# Redesigning an antibody Fv against a DUF1330 protein

The surface this antibody fragment covers is a helical stretch, together with neighbouring strands and loops, on a DUF1330 domain-containing protein from Enterobacteriaceae. It offers a mix of hydrophobic and charged side chains. Nothing here has been tested in an assay: all structures and effects on binding are computed predictions.

Target sequence: MLHDKSAYLVGNFTITNPLLMKEYLAQAGPLVQTFGGKMVLSTDALKPLEGSAQAVFIIIQFPDMEKASSFYQSEEYAPVKQLRIEATTGGFLALTDDQSAHN

Starting design: VH: EVQLQQSGPELVRPGASMKISCKASGYVNTFHIQNWVKQSHGKNLEWIGLIFHGFGSTSYNQKFKGKATLTVDKSSSTAYMELLSLTSEDSAVYYCAREELFKFSPEDEDYWGQGTTLTVSS VL: QAVVTQESALTTSPGETVTLTCRSSTGTVRERLFLNWVQEKPDHLFTGLIGGTKGRDPGVPARFSGSLIGDKAALTITGAQTEDEAIYFCALLYFADTVFGGGTKLTVL

Binder residues are marked HC (heavy chain) or LC (light chain), and unmarked residues belong to the target. Numbering runs sequentially along each chain rather than following an antibody scheme.

At the start, HC F102 lies on a hydrophobic patch that includes target L25, V32, M39 and I60. HC E99 and LC R32 form salt bridges with target K22 and E23, respectively. Each mutant is built on the running best and compared with it, and its substitutions are carried forward only if it is superior by the score.

1. Q: What does LC F34W do in CDR-L1?
A: Predicted affinity is about the same, so the starting design stays. The phenylalanine has no steady contact with the target, whereas the larger tryptophan reaches A26. Meanwhile, HC T30 loses its packing against S42, which may offset the new contact.

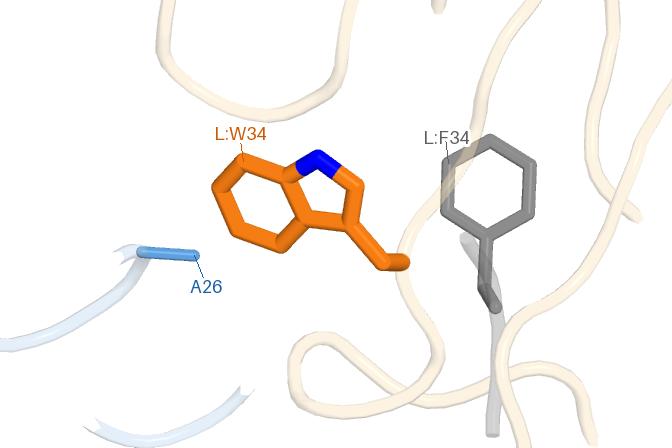
LC F34W beside target A26, with the old side chain in gray, the new one in orange and the target's residues in blue. These views use one predicted model apiece and draw its polar contacts as dashes; a bond that most other predictions lack is treated as absent in the text.

2. Q: How does HC K103W in CDR-H3 fare together with LC A96Q in CDR-L3?
A: The pair is a predicted gain and becomes the running best. The lysine only grazes Q33, but tryptophan lies against L25, A28, G29, V32, M39 and I60 and hydrogen bonds to the L25 backbone, while HC F102 gives up L25. LC position 96 merely brushes L19 before and after. An indole, with its broad nonpolar face and NH donor, suits this patch and is the likelier cause, though neither substitution is tested alone.

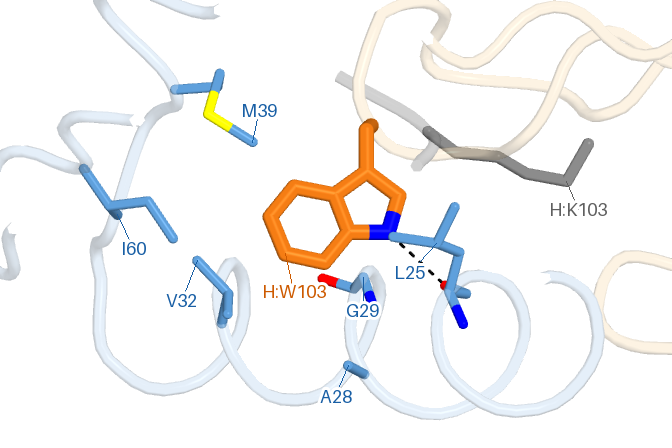
HC K103W with target L25, A28, G29, V32, M39 and I60.

3. Q: What happens with HC F102N, next door in CDR-H3?
A: It is predicted to be tolerated, and the running best is unchanged. By now the phenylalanine packs only against G29. Asparagine trades that for a backbone hydrogen bond with Q33, and HC F31 slips off S42. With HC W103 covering the patch, the neighbouring ring appears dispensable.

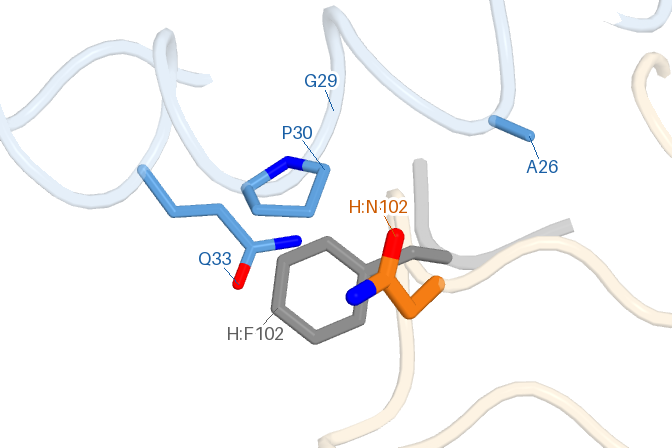
HC F102N with target A26, G29, P30 and Q33.

4. Q: What comes of lengthening a CDR-H2 side chain with HC S59Q?
A: The mutant is level by the score and is not kept. Serine hardly reaches L19, while glutamine rests against both P18 and L19. However, the packing of HC F31 against S42 and the backbone hydrogen bond of HC F55 with D44 both disappear, possibly cancelling any benefit.

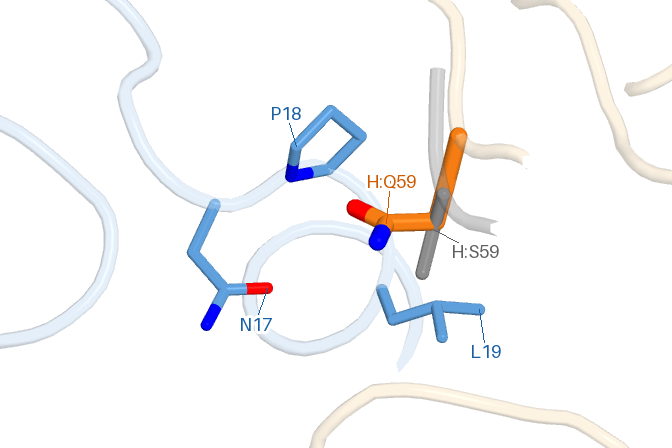
HC S59Q with target N17, P18 and L19.

5. Q: What about HC T58S in CDR-H2 combined with LC R32N in CDR-L1?
A: Predicted affinity is essentially unchanged, and neither is carried forward. HC position 58 skims P18 with either side chain. In the running best, LC R32 has only marginal contact with E23, Q27 and L83, so there may be little for the shorter asparagine to lose. It still brushes E23, while the HC F55 backbone bond with D44 is lost.

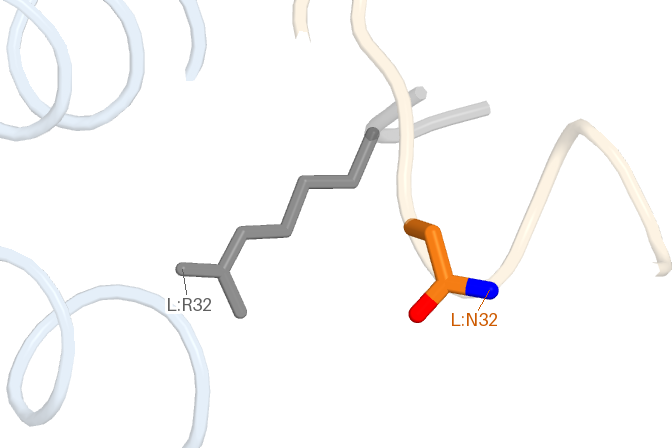
LC R32N, with the old binder laid onto the new pose and no target residue close enough to draw.

6. Q: What is the effect of removing a CDR-H2 hydroxyl with HC S57A?
A: The substitution is predicted to be neutral and is left behind. Alanine sits against P18 as serine does, suggesting that this contact needs no hydroxyl. The HC F55 backbone bond with D44 goes again, at no evident cost.

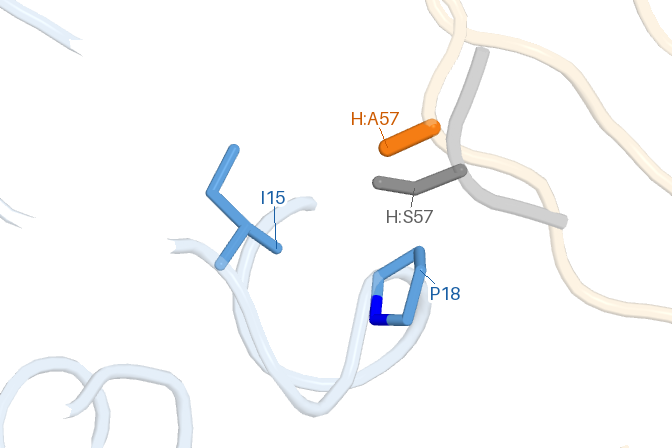
HC S57A with target I15 and P18.

7. Q: How do HC N35Y in CDR-H1 and LC R32D in CDR-L1 perform?
A: They are predicted to weaken binding and are dropped. Both positions lose their faint contacts, HC N35 with K22 and LC R32 with E23, Q27 and L83. LC F34 gains packing against E23, and HC F55 loses its backbone bond with D44. Aspartate may be repelled by E23, or tyrosine may be too bulky for its site, but this mutant cannot separate the two.

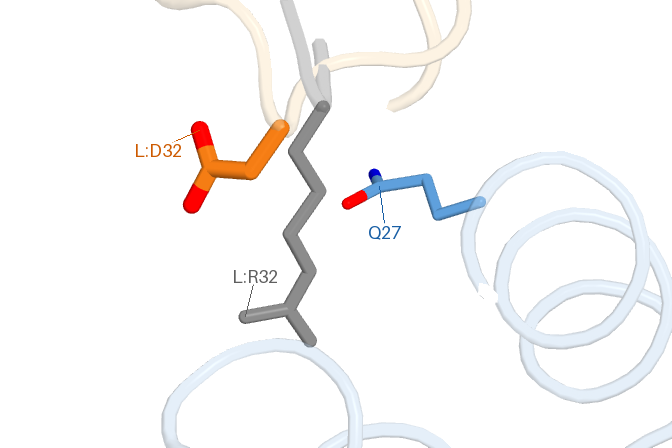
LC R32D near target Q27, with the old binder laid onto the new pose.

8. Q: What follows from HC S57V in CDR-H2 plus HC F104W in CDR-H3?
A: There is neither a predicted gain nor a loss, so the running best stands. Valine keeps the contact with P18 and adds I15. The phenylalanine packs against M39, whereas tryptophan only skirts G29, Q33 and M39. Closer packing at one site may balance looser packing at the other.

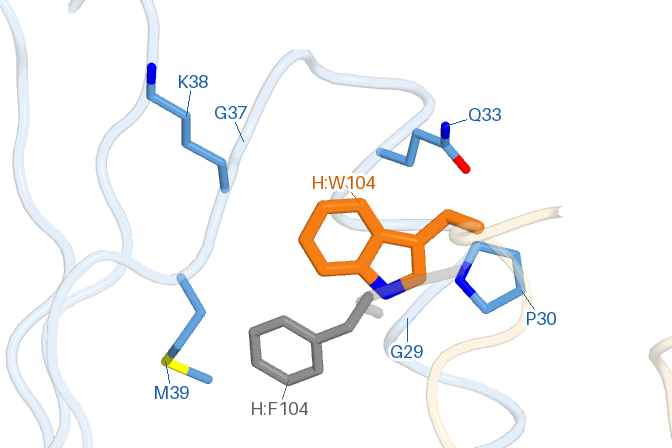
HC F104W with target G29, Q33, M39 and their neighbours, the old binder overlaid on the new pose.

9. Q: How does the design respond to HC F55V in CDR-H2?
A: Valine is predicted to be tolerated but is not adopted. The phenylalanine lies against I15, D44 and V56 and makes a backbone hydrogen bond with D44, while valine scarcely reaches I15 and D44. HC F31 picks up V56, which may compensate for the missing ring.

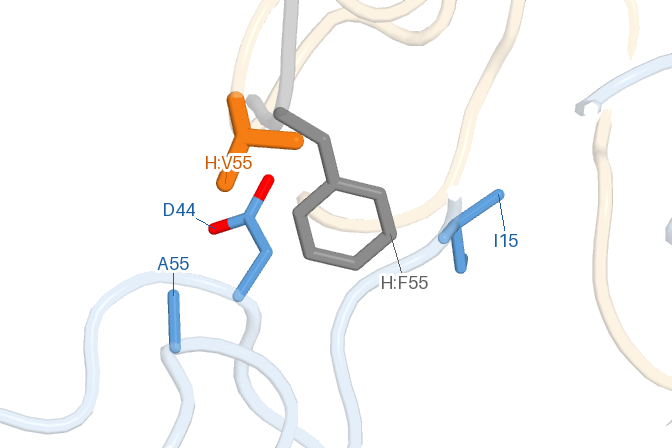
HC F55V with target I15, D44 and A55, the old binder overlaid on the new pose.

10. Q: What do HC N35G in CDR-H1, HC F104L in CDR-H3 and LC D97E in CDR-L3 do together?
A: Predicted affinity is lower, and all three are discarded. Glycine loses the asparagine's light touch on K22, leucine loosens the contact with M39, and LC position 97 stays at the fringe of L19. Poorer M39 packing could contribute, although it also loosens in mutant 8 without a net penalty. Both mutants that replace HC N35 are inferior by the score, hinting at a structural role without isolating it.

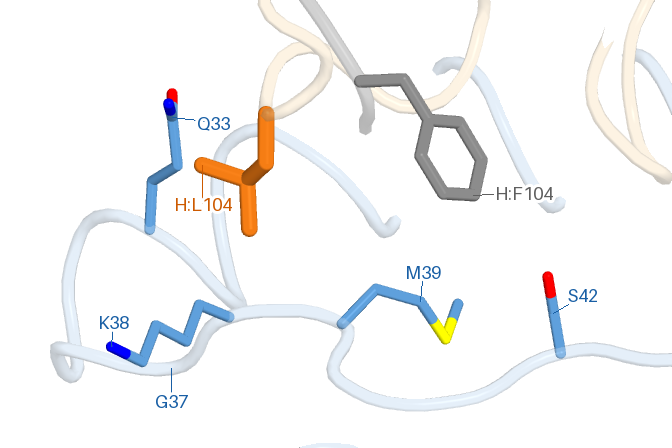
HC F104L with target Q33, G37, K38, M39 and S42.

11. Q: What is the result of HC T30D in CDR-H1, HC G54Y in CDR-H2 and LC D97K in CDR-L3?
A: It is a large predicted loss, and the running best stays. Beforehand, HC T30 hydrogen bonds to S42 and packs against D44, HC G54 grazes D44, and LC D97 grazes L19. The mutant cannot be placed on the target with confidence, so there are no new contacts to interpret. A carboxylate and a bulky ring beside the acidic D44 are plausible causes, but the LC charge reversal could also matter.

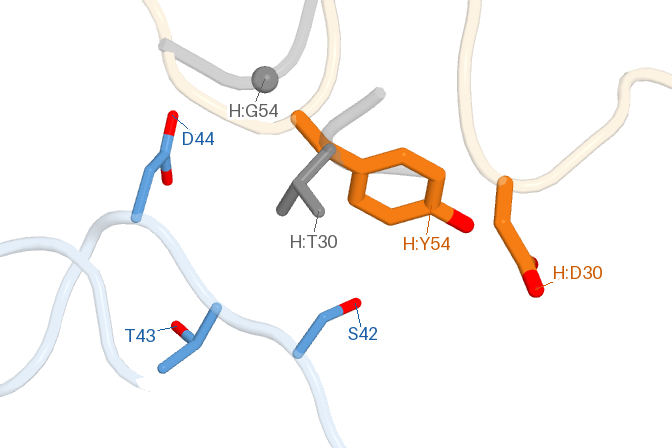
HC G54Y and HC T30D with target S42, T43 and D44.

12. Q: How does HC I33Y in CDR-H1 fare alongside HC S57V in CDR-H2?
A: The pair is about equal to the running best by the score and is not retained. Tyrosine preserves the isoleucine's packing against K22 and adds hydrogen bonds to the P18 and K22 backbone. Valine again adds I15 to its P18 contact. In what may be an even exchange, HC F52 leaves P18 and HC F55 loses its backbone bond with D44.

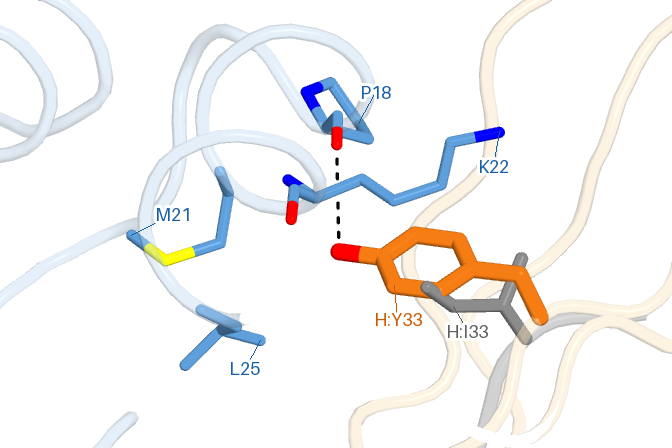
HC I33Y with target P18, M21, K22 and L25.

13. Q: What does LC T53R do in CDR-L2?
A: Predicted binding holds steady, so the threonine stays. It only just reaches A26, whereas the long arginine lies against Q27 and P30, and HC F31 loses its packing against S42. Extra contact at this edge of the site seems to be worth little overall.

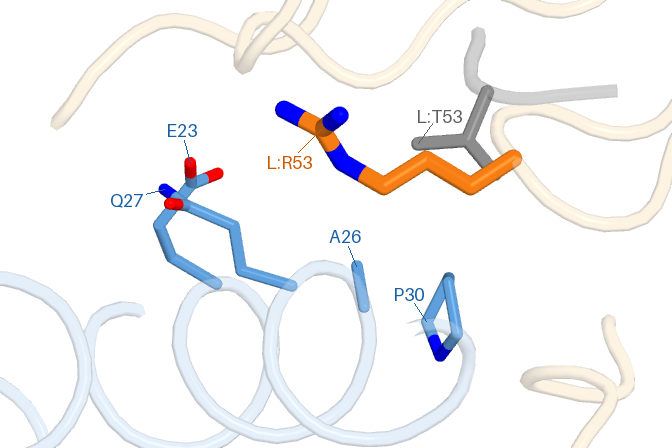
LC T53R with target E23, A26, Q27 and P30.

14. Q: What happens when HC I33Y is combined with HC F52L and HC F55Y in CDR-H2?
A: The trio is predicted to strengthen binding and becomes the running best. The pose shifts, and HC Y33 packs against P18 as well as K22, hydrogen bonding to the backbone of both. HC position 52 moves from P18, M21, K22 and L25 to I15, while HC position 55 moves from I15, D44 and V56 to T14 and A55. New hydrogen bonds involving backbone atoms link HC G54 with D44, HC S57 with I15 and HC S59 with L19. Packing is lost between HC F31 and S42, HC L101 and L25, and HC W103 and G29. A reseated CDR-H2 may explain the result, but no single substitution can take the credit.

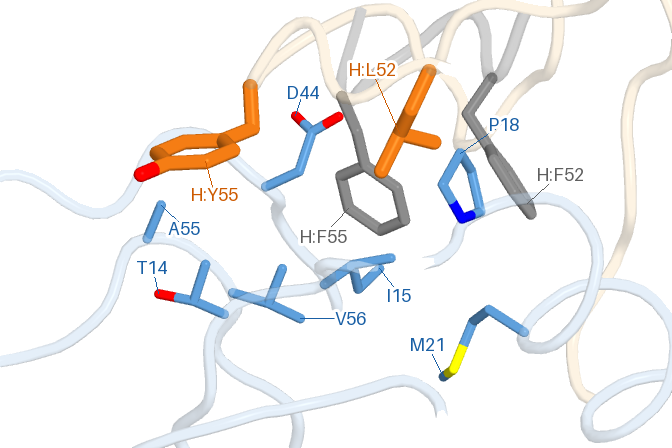
HC F55Y and HC F52L with target T14, I15, P18, M21, D44, A55 and V56.

15. Q: What comes of giving a CDR-H2 glycine a side chain with HC G54N?
A: Predicted affinity is higher, and the substitution is carried forward. Glycine offers D44 only a backbone hydrogen bond, whereas asparagine both hydrogen bonds to it and packs against it. HC L52 also gains P18, and HC Y55 gains packing against D44 and a hydrogen bond to the I15 backbone. A small neutral amide is a natural partner for a carboxylate and may help settle the loop.

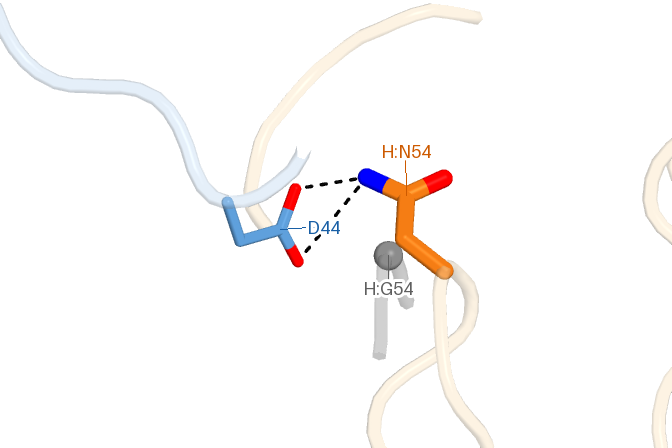
HC G54N beside target D44.

16. Q: What is the effect of HC Y33V in CDR-H1?
A: It is predicted to be advantageous and joins the running best. Tyrosine packs against P18 and K22 and hydrogen bonds to the P18 backbone, while valine merely brushes P18. LC F34 also loses K22. However, HC L101 now meets K22, and HC W103 gains Y24 and I60. In this pose, the smaller side chain may give CDR-H3 room to sit closer, outweighing the direct contacts it surrenders.

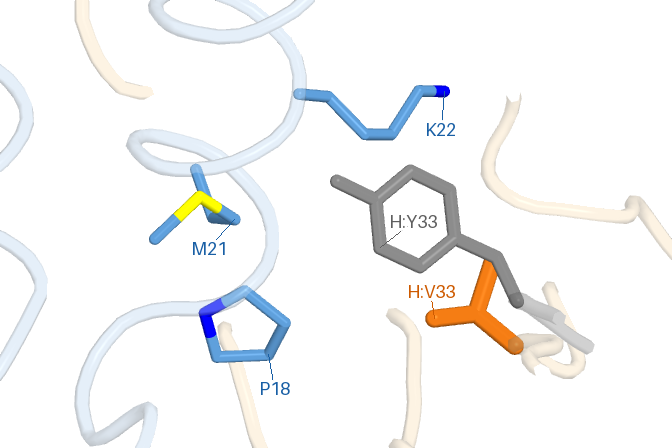
HC Y33V with target P18, M21 and K22.

17. Q: How does HC V33Y in CDR-H1 perform with LC E31L and LC F34W in CDR-L1?
A: The combination is predicted to be damaging and is not kept. Tyrosine replaces the valine's faint P18 contact with packing against K22. LC position 34 goes from no steady contact to lying against K22 and A26, while LC position 31 has none either way. HC L101 loses K22 and HC F104 loses Q33. Large rings around K22 may displace CDR-H3, which would agree with mutant 16, though the three substitutions are not separated here.

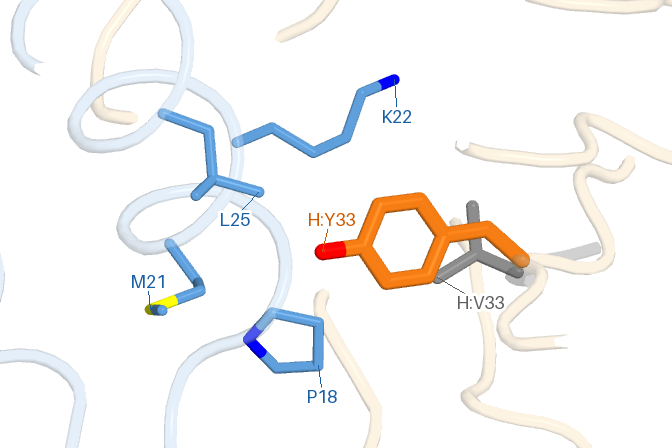
HC V33Y with target P18, M21, K22 and L25.

The overall best is mutant 16, which differs from the start by HC I33V, HC F52L, HC G54N, HC F55Y, HC K103W and LC A96Q. It is far superior to the starting design by the score, and its interface is predicted with moderate confidence.

Final design: VH: EVQLQQSGPELVRPGASMKISCKASGYVNTFHVQNWVKQSHGKNLEWIGLILHNYGSTSYNQKFKGKATLTVDKSSSTAYMELLSLTSEDSAVYYCAREELFWFSPEDEDYWGQGTTLTVSS VL: QAVVTQESALTTSPGETVTLTCRSSTGTVRERLFLNWVQEKPDHLFTGLIGGTKGRDPGVPARFSGSLIGDKAALTITGAQTEDEAIYFCALLYFQDTVFGGGTKLTVL

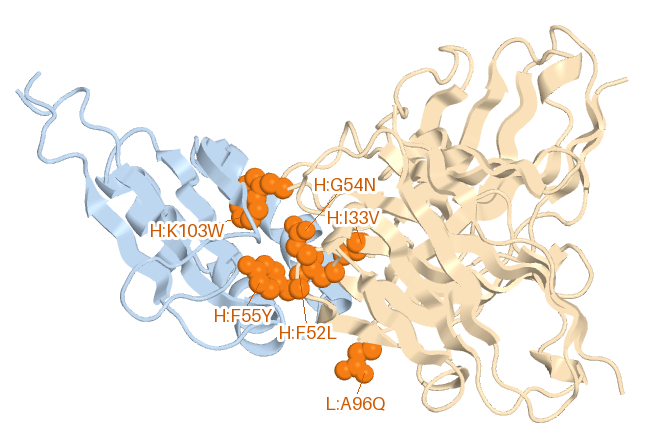
The whole final complex, with the target in pale blue, the binder in pale orange and the side chains that differ from the start as orange spheres.

So what does this target want from a binder? The predictions favor a large aromatic side chain on the hydrophobic patch formed by Y24, L25, M39 and I60. HC W103 fills that role, flanked by HC L101 on K22 and L25 and by HC F104 on G29, V32 and Q33. Target L19 takes nonpolar partners in HC W47, HC L50 and LC L93, although these are never varied. The helix's charges meet their opposites, K22 with HC E99 and E23 with LC R32, though asparagine is predicted to be tolerated in place of that arginine in an earlier design.

Around I15, P18 and D44, the predictions favor modest packing combined with neutral hydrogen bonding groups. That means HC N54 facing D44, the HC L52 and HC Y55 combination, and HC S57 and HC S59 reaching the target backbone, with HC F31 resting on I15 and D44. Once CDR-H2 sits this way, a compact valine is favored over tyrosine at HC position 33.

The predictions argue against crowding K22 with large rings, placing acidic side chains near E23 or D44, putting a bulky ring at HC position 54, and replacing HC N35. These cautions rest mostly on mutants with several substitutions, so they are tentative. Added contact alone, as with HC S59Q or LC T53R, brings no predicted gain: what the predictions favor is a side chain that suits its own site and lets the neighbouring loops stay seated.